Interviewer: The target is an ADP-ribosylating transferase.

Target sequence: MVKDWIPISHDNYKQVQGPFYHGTKANLAIGDLLTTGFISHFEDGRILKHIYFSALMEPAVWGAELAMSLSGLEGRGYIYIVEPTGPFEDDPNLTNKRFPGNPTQSYRTCEPLRIVGVVEDWEGHPVELIRGMLDSLEDLKRRGLHVIED

Starting minibinder: MDELFRRALEGMKEAVKHGDKFAVQYFLSAYFREYKDNKKEYRDKLERLIEFAEENGVDTSAIKARLRKLQ

Here is the predicted structure of the unmutated complex.
């Protein structure tokens, strides 16, 4: 089944339908343009060239909660409905070369995302589950397996 | 939703090959959120994913507690 999956690239991205979601610690307004400089300056000590988003809610929930936890902030973060303004592709860290089939419908783009809505009523994860995910990230770091392809 | 199960299971299997427990949990939790919206018709499949995660060293206690609250 995964073998018949067609990767999304800059050649075929227009076939992918929304709505699309982005989870973040940043408090943004409808109409804002989200660029790489606002989200990822200090994640793993480098500036990311891509902005990551998804057609499923769950990646956005993790994005919001993990960003808050890794930044030492109280609160669960924000989830926005977004529109990409240019070409996008599968997130290679969750699809394609590492995890064929794009199980979370995760994408990335070098172009801004336009904020077109706010998801107000969403269920977050229990703190124990978030802590477990943070522990798993520490395990990956200890083994040198934590470096993302950006 | 059967397609989502296959993609989640295949992703989790690949994550195990990489020794990536973060990805195992990430794919499992994505399926759990979809189960909430589609309820009992996916219970057997969710339980199979939980068992797979447990067999490969992922702590599923939080997800199992959430599952009990939905019943």
């Amino acid at each position: 089944m995964v073998k018949d999956w067609i990767p999304i690239s800059h050649d075929n991205y227009k076939q992918v339908q929304g709505p699309f979601y982005h989870g973040t610690k940043a408090n943004l307004a409808i109409g804002d343009l989200l660029t790489t400089g606002f989200i990822s300056h200090f994640e793993d000590g480098r500036i990311l060239k891509h902005i990551y988003f998804s057609a499923l809610m769950e990646p956005a929930v993790w994005g919001a909660e993990l960003a808050m936890s890794l930044s030492g902030l109280e609160g669960r973060g924000y989830i926005y409905i977004v529109e990409p303004t240019g070409p996008f592709e599968d997130d290679p860290n969750l699809t394609n070369k590492r995890f064929p089939g794009n199980p979370t419908q995760s994408y990335r783009t070098c172009e801004p995302l336009r904020i077109v809505g706010v998801v107000e009523d969403w269920e977050g994860h229990p703190v124990e589950l978030i802590r477990g995910m943070l522990d798993s990230l520490e395990d990956l770091k200890r083994r040198g397996l934590h470096v993302i392809e950006d | 939703m059967d397609e989502l199960f296959r993609r989640a299971l295949e992703g989790m299997k690949e994550a195990v090959k990489h020794g990536d427990k973060f990805a195992v949990q990430y794919f499992l939790s994505a399926y759990f959120r979809e189960y909430k919206d589609n309820k009992k018709e996916y219970r057997d499949k969710l339980e199979r994913l939980i068992e797979f995660a447990e067999e490969n060293g992922v702590d599923t206690s939080a997800i199992k507690a959430r599952l009990r609250k939905l019943q």

Designer: All structures and effects on binding here are computed estimates, with no experimental test behind them.

Interviewer: What does E3->Q do? The binder's E3, in helix 1, has no stable contact with the target.

Designer: Predicted affinity falls sharply against the starting design, our template, and the binder cannot be placed reliably. The edit removes a negative charge, but the contacts don't explain the drop.

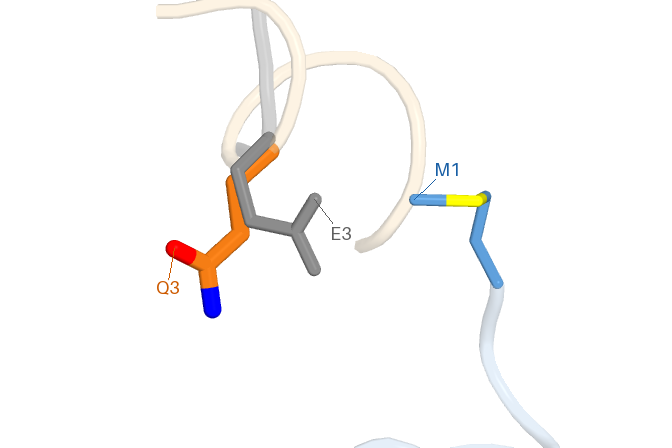
E3->Q near target M1, overlaid on the template's pose, with the old side chain gray, the new one orange and target residues blue. The close-ups each come from a single predicted structure, whose polar contacts are dashed; a bond that most other predictions lack is treated as absent in the text.

Interviewer: And E34->A, in helix 2, where the glutamate grazes the target's L56?

Designer: It scores below the template. Alanine makes no lasting contact. Losing so faint a touch hardly explains the result, so the charge may matter.

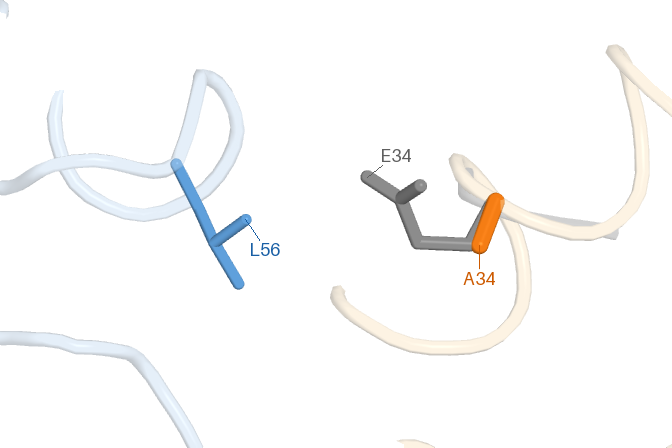
E34->A beside target L56.

Interviewer: Take R6->M + E10->A + Y26->F + R33->S. On the target, R6 brushes M1, E10 hydrogen-bonds to V2's backbone, and Y26 nestles among P59, W62, L94, T104 and M133. R33 touches V61, forms a salt bridge with E58 and bonds to E123's backbone.

Designer: This variant scores far below the template, with no dependable binding position. The tyrosine hydroxyl, the salt bridge and the backbone bonds' side-chain partners all go at once, so no single edit can be blamed.

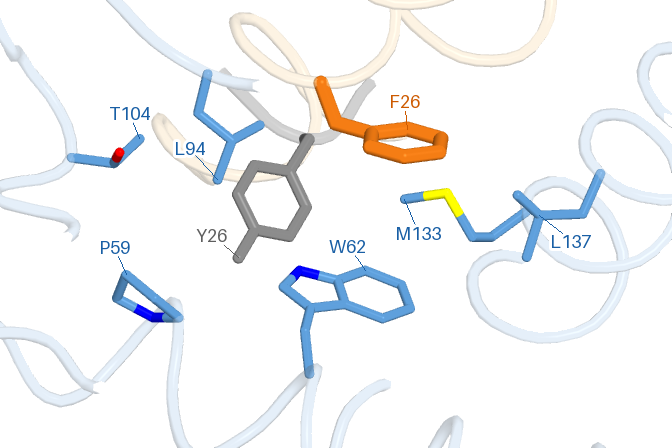
Y26->F among target P59, W62, L94, T104, M133 and L137.

Interviewer: What about E14->I? That helix 1 glutamate lies against the target's F99 and P100.

Designer: Predicted affinity falls steeply. The binder docks differently, with I14 against the target's E128 and L129. A new hydrophobic spot may favor a competing arrangement over the original one.

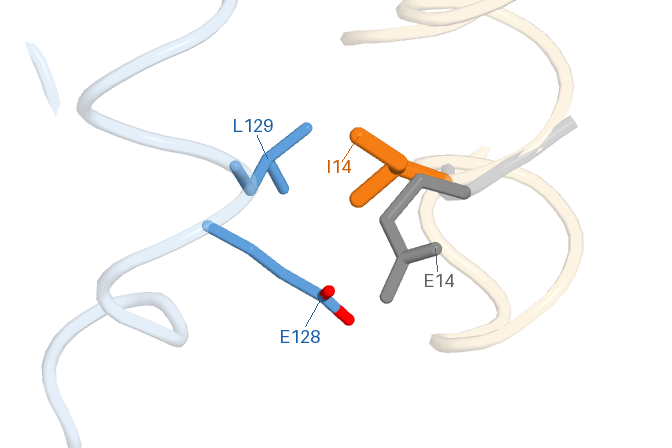
E14->I by target E128 and L129, with the old binder overlaid on the new pose.

Interviewer: Suppose we make E10->M alone, where the glutamate touches and hydrogen-bonds to the target's V2.

Designer: The result scores well below the template, and its placement is uncertain. Methionine cannot replace a carboxylate as a partner for the backbone, which may cost helix 1 an anchor.

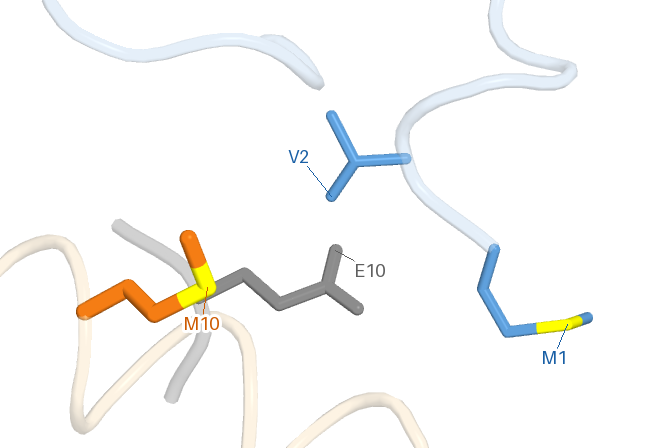
E10->M near target M1 and V2, overlaid on the template's pose.

Interviewer: How does E34->M fare, at that light contact with the target's L56?

Designer: Predicted affinity falls. Methionine finds no steady partner, although the binder's A62 picks up the target's E128. With short and long nonpolar replacements both behind, glutamate's charge or polarity seems more important than its size.

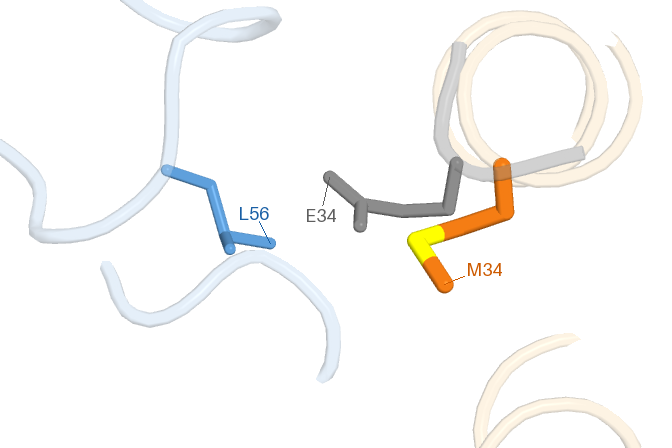
E34->M beside target L56.

Interviewer: What happens with S29->L? This helix 2 serine hydrogen-bonds to the target's E58 and W62.

Designer: It scores about level with the template. Leucine rests against those same residues and the target's L129, which the binder's Q25 stops touching. Added packing plausibly offsets the lost hydrogen bonds. The template keeps serine.

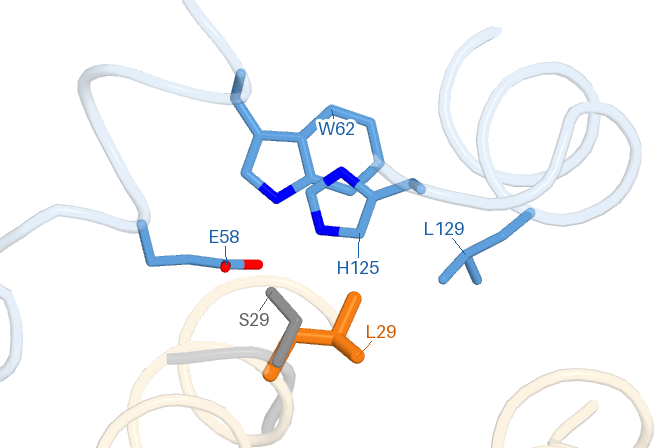
S29->L among target E58, W62, H125 and L129.

Interviewer: And D20->W, in the loop before helix 2, where aspartate meets the target's L140?

Designer: There is a large fall in predicted affinity. Tryptophan lies against the target's R98 and F99 instead. The binder's G19 loses its backbone bond to target R143, and its F22 loses target L66 and L137. The bulky ring probably pulls this end out of its seat.

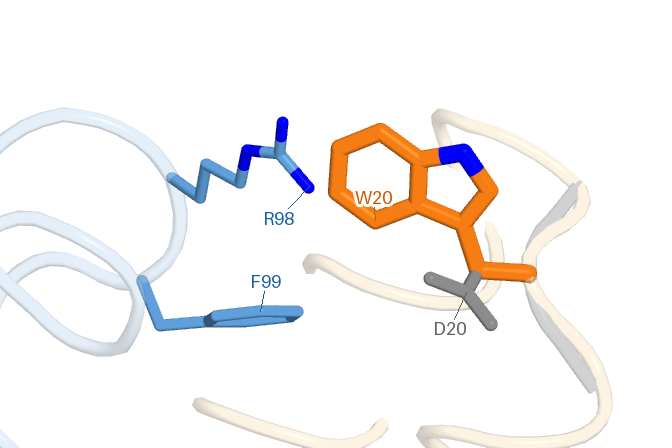
D20->W by target R98 and F99, with the old binder overlaid on the new pose.

Interviewer: Consider L4->A + R6->M + E14->Q + Y26->R. On the target, L4 skims L56 and P103, R6 skims M1, E14 meets F99 and P100, and Y26 fills the patch around W62 and L94.

Designer: It scores far below the template, and no reliable complex emerges. Putting a charged arginine into that largely hydrophobic patch is a likely cause, though the other edits may contribute.

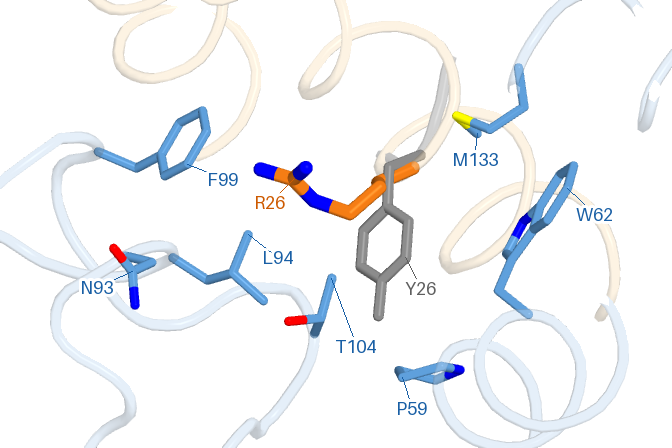
Y26->R among target P59, W62, N93, L94, F99, T104 and M133.

Interviewer: What of A8->T + D20->N + L46->M + A62->I? A8 grazes the target's P103, D20 meets its L140, and A62, in helix 4, touches its L129. L46, in helix 3, has no regular contact.

Designer: Predicted affinity rises, and this becomes the template. I62 reaches the target's P126 and E128 as well as L129, while the other edited positions keep their contact patterns. The binder's R7 adds target G101, and its F22 adds L140. Isoleucine's greater nonpolar surface is an appealing explanation, but these edits aren't tested separately.

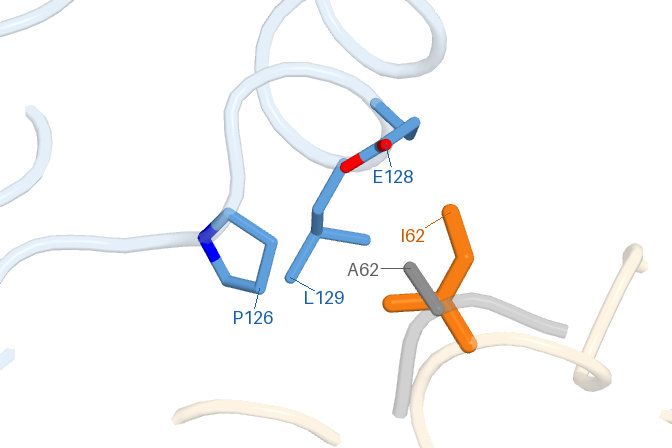
A62->I against target P126, E128 and L129.

Interviewer: On that template, what does R7->Q do? The helix 1 arginine touches the target's W5, G101 and P103, and hydrogen-bonds to G101's backbone.

Designer: It scores above the template and replaces it, carrying the earlier edits along. Glutamine keeps those packing partners but bonds to the backbone of target N102. The binder's E10 gains target F99, while its F22 lets go of L140. A shorter, neutral amide may fit this loop's backbone more comfortably.

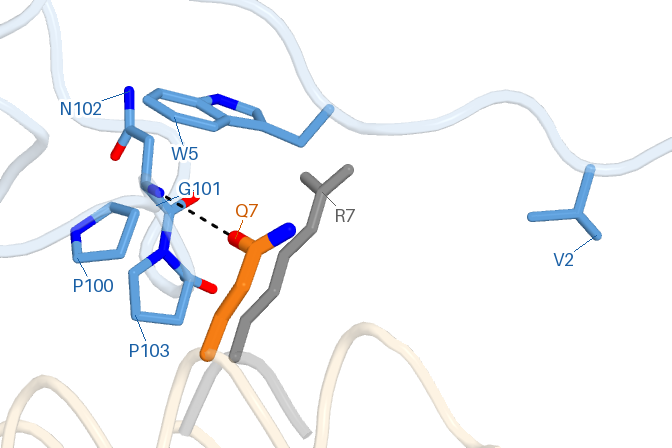
R7->Q among target V2, W5, P100, G101, N102 and P103.

Interviewer: How about R33->E? This helix 2 arginine touches the target's M57 and V61, pairs with E58 and bonds to E123's backbone.

Designer: Predicted affinity falls. The salt bridge and backbone bond disappear, and the new glutamate sits close to the target's E58, which the binder's A30 no longer touches. Repulsion between like charges probably adds to the cost.

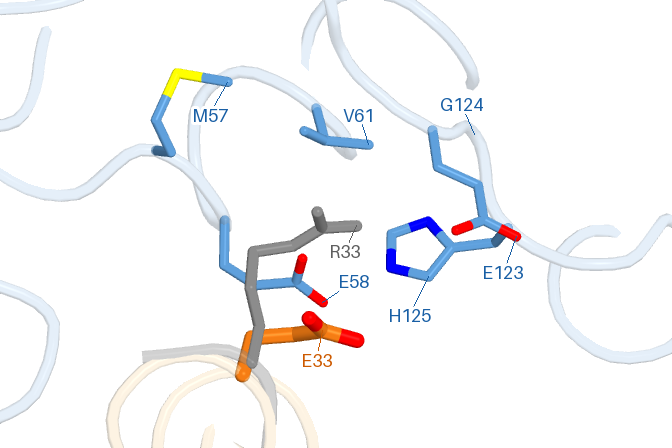
R33->E near target M57, E58, V61, E123, G124 and H125.

Interviewer: Take R6->A + K21->S + A30->Q + I63->L. A30 sits against the target's E58, while R6, K21 and I63 only brush its P100, S136 and L129, respectively.

Designer: Together they score below the template. Q30 adds target T104, and the binder's Q25 and S29 gain hydrogen bonds. But its Q7 loses target W5, its Q25 loses L129 and its I62 loses P126. The larger residue at 30 may disturb the fit, though that isn't isolated.

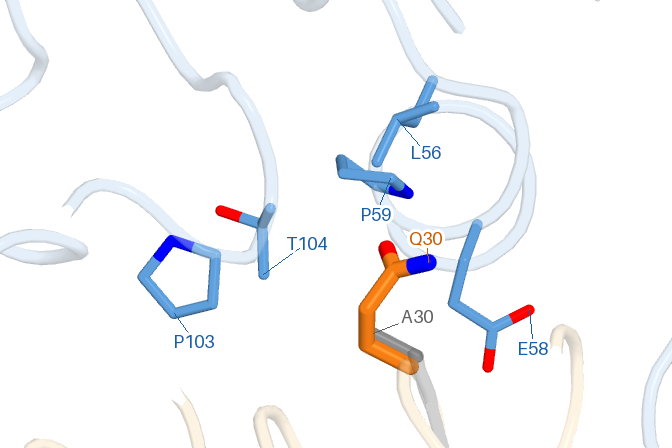
A30->Q near target L56, E58, P59, P103 and T104.

Interviewer: And F27->L alone? That helix 2 ring presses against the target's L94, F99, P103 and T104.

Designer: Predicted affinity falls here. Leucine loses F99 and only skims the rest, and new hydrogen bonds from the binder's S29 don't compensate. This patch seems to need a broad aromatic ring to fill it.

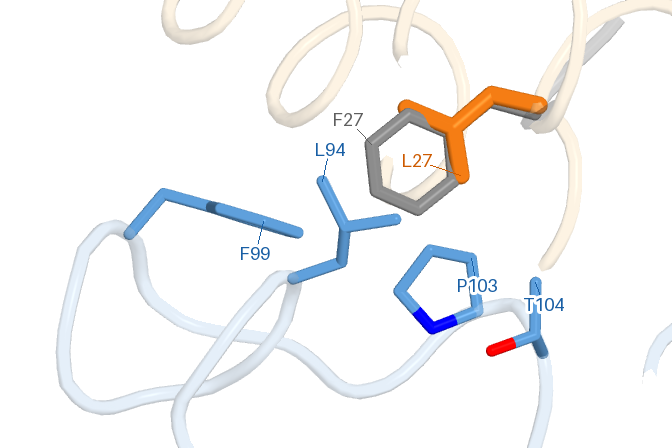
F27->L facing target L94, F99, P103 and T104.

Interviewer: What about Q7->L + F27->M + E34->D + R66->H? Q7 holds the target's W5 and its loop around N102, F27 fills the L94 and F99 patch, E34 touches L56, and R66, in helix 4, touches P126.

Designer: The combination scores below the template. L7 touches target P100 and G101 without a hydrogen bond, and M27 hardly reaches F99 and T104. D34 gains backbone bonds to target M57 and E58, and H66 keeps P126. The losses at 7 and 27 plausibly outweigh the gains.

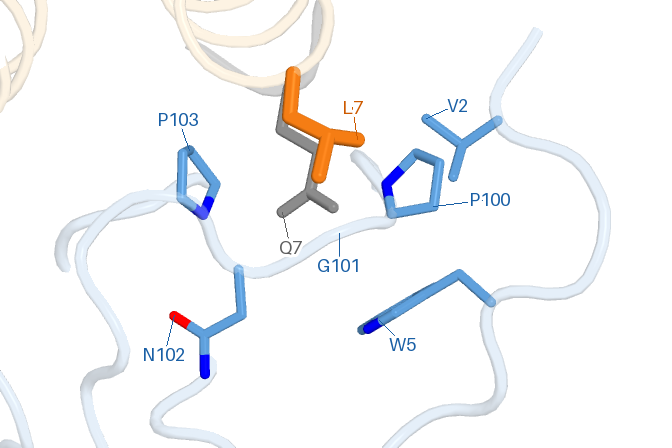
Q7->L among target V2, W5, P100, G101, N102 and P103.

Interviewer: What does E14->I do on this template, where the glutamate lies against the target's R98 and F99?

Designer: Again predicted affinity falls a long way, and the binder shifts to put I14 on the target's E128 and L129. The repeat suggests that a polar residue here helps specify the orientation.

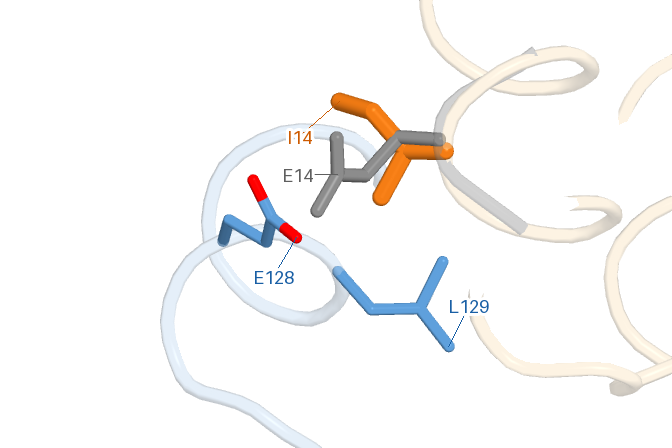
E14->I beside target E128 and L129, with the old binder overlaid on the new pose.

Interviewer: Consider E3->L + Q7->L + Q25->L + I62->N. On the target, E3 grazes W5, Q7 bonds to N102, Q25 touches L129 and M133, and I62 covers P126, E128 and L129.

Designer: That scores far below the template, with no trustworthy placement. Polar side chains turn greasy while a hydrophobic contact turns polar. Any of these could hurt, and changing E3 alone was already costly in the starting design.

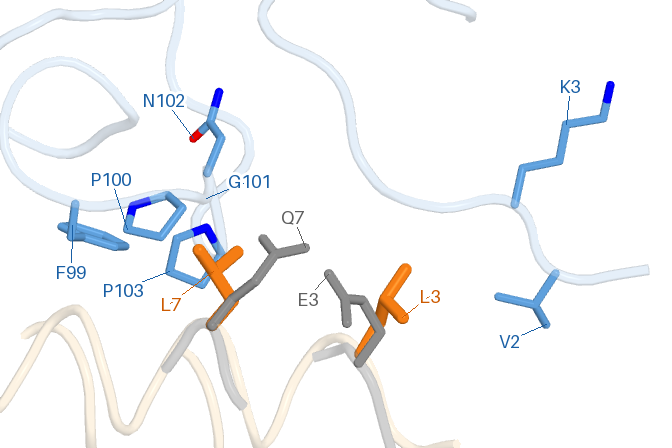
Q7->L + E3->L near target V2, K3 and F99 through P103, overlaid on the template's pose.

Interviewer: And Q25->N + Y26->M + Y35->F + I62->L? Q25 meets the target's L129 and M133, Y26 fills the patch around its W62, and I62 spans its P126, E128 and L129. Y35, in a loop, has no stable contact.

Designer: Predicted affinity falls. N25 loses target L129, M26 loses P59 and T104, and L62 loses P126, while F35 remains uninvolved. Thinner packing in several places is the likely reason, despite new hydrogen bonds from the binder's S29.

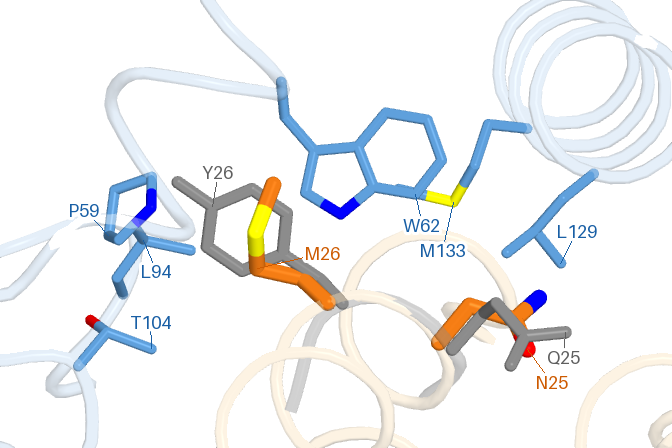
Y26->M + Q25->N among target P59, W62, L94, T104, L129 and M133.

Interviewer: What about L4->M + S29->V + E34->H + I62->T? On the target, L4 touches P103, S29 now only brushes E58, W62, H125 and L129, E34 meets L56, and I62 covers P126, E128 and L129.

Designer: It scores below the template. M4 keeps target P103 and V29 rests on L129, but H34 loses L56 and T62 retains only P126. The edits at 34 and 62 are reasonable suspects, without proof against either.

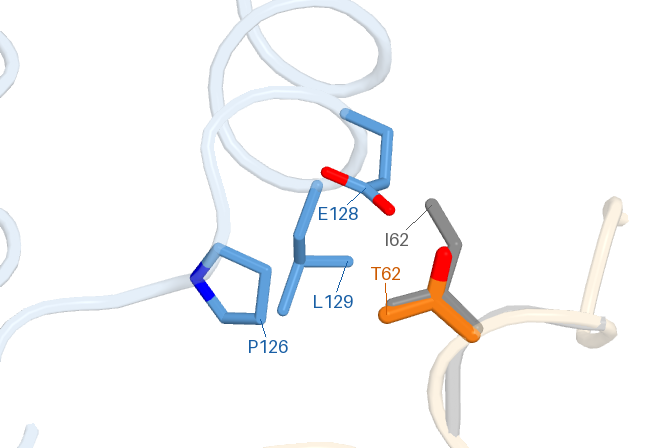
I62->T near target P126, E128 and L129.

Interviewer: Which design comes out best?

Designer: The one carrying R7->Q + A8->T + D20->N + L46->M + A62->I. Its predicted affinity is far above the start's, and its interface is modeled with confidence.

Final sequence: MDELFRQTLEGMKEAVKHGNKFAVQYFLSAYFREYKDNKKEYRDKMERLIEFAEENGVDTSIIKARLRKLQ

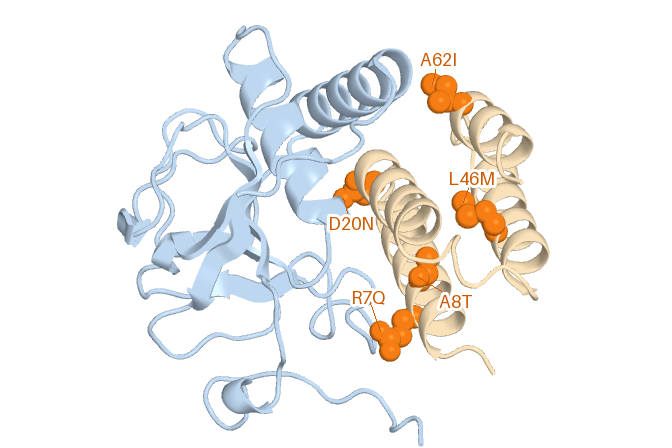
The final complex, with the target pale blue, the binder pale orange and side chains changed from the start as orange spheres.

Interviewer: So what does this target want from a binder?

Designer: The predictions favor an aromatic core on helix 2. The binder's F22 lies against target F42, L66, M133 and L137, its Y26 against W62 and L94, and its F27 against L94, F99 and P103. The evidence is most direct at 27, and position 22 was never varied.

Around that core, they favor arginine at binder position 33 opposite target E58, and glutamine at 7 for the backbone of target N102. Isoleucine at 62, over target P126 and L129, and a small polar residue at 20 also look suitable, though both arrived with other edits. Position 29 tolerates serine or leucine.

They disfavor a negative charge at 33, a bulky ring at 20 and trimming the aromatic core. They also favor keeping the binder's glutamates at 3, 10, 14 and 34, even where their contacts look slight.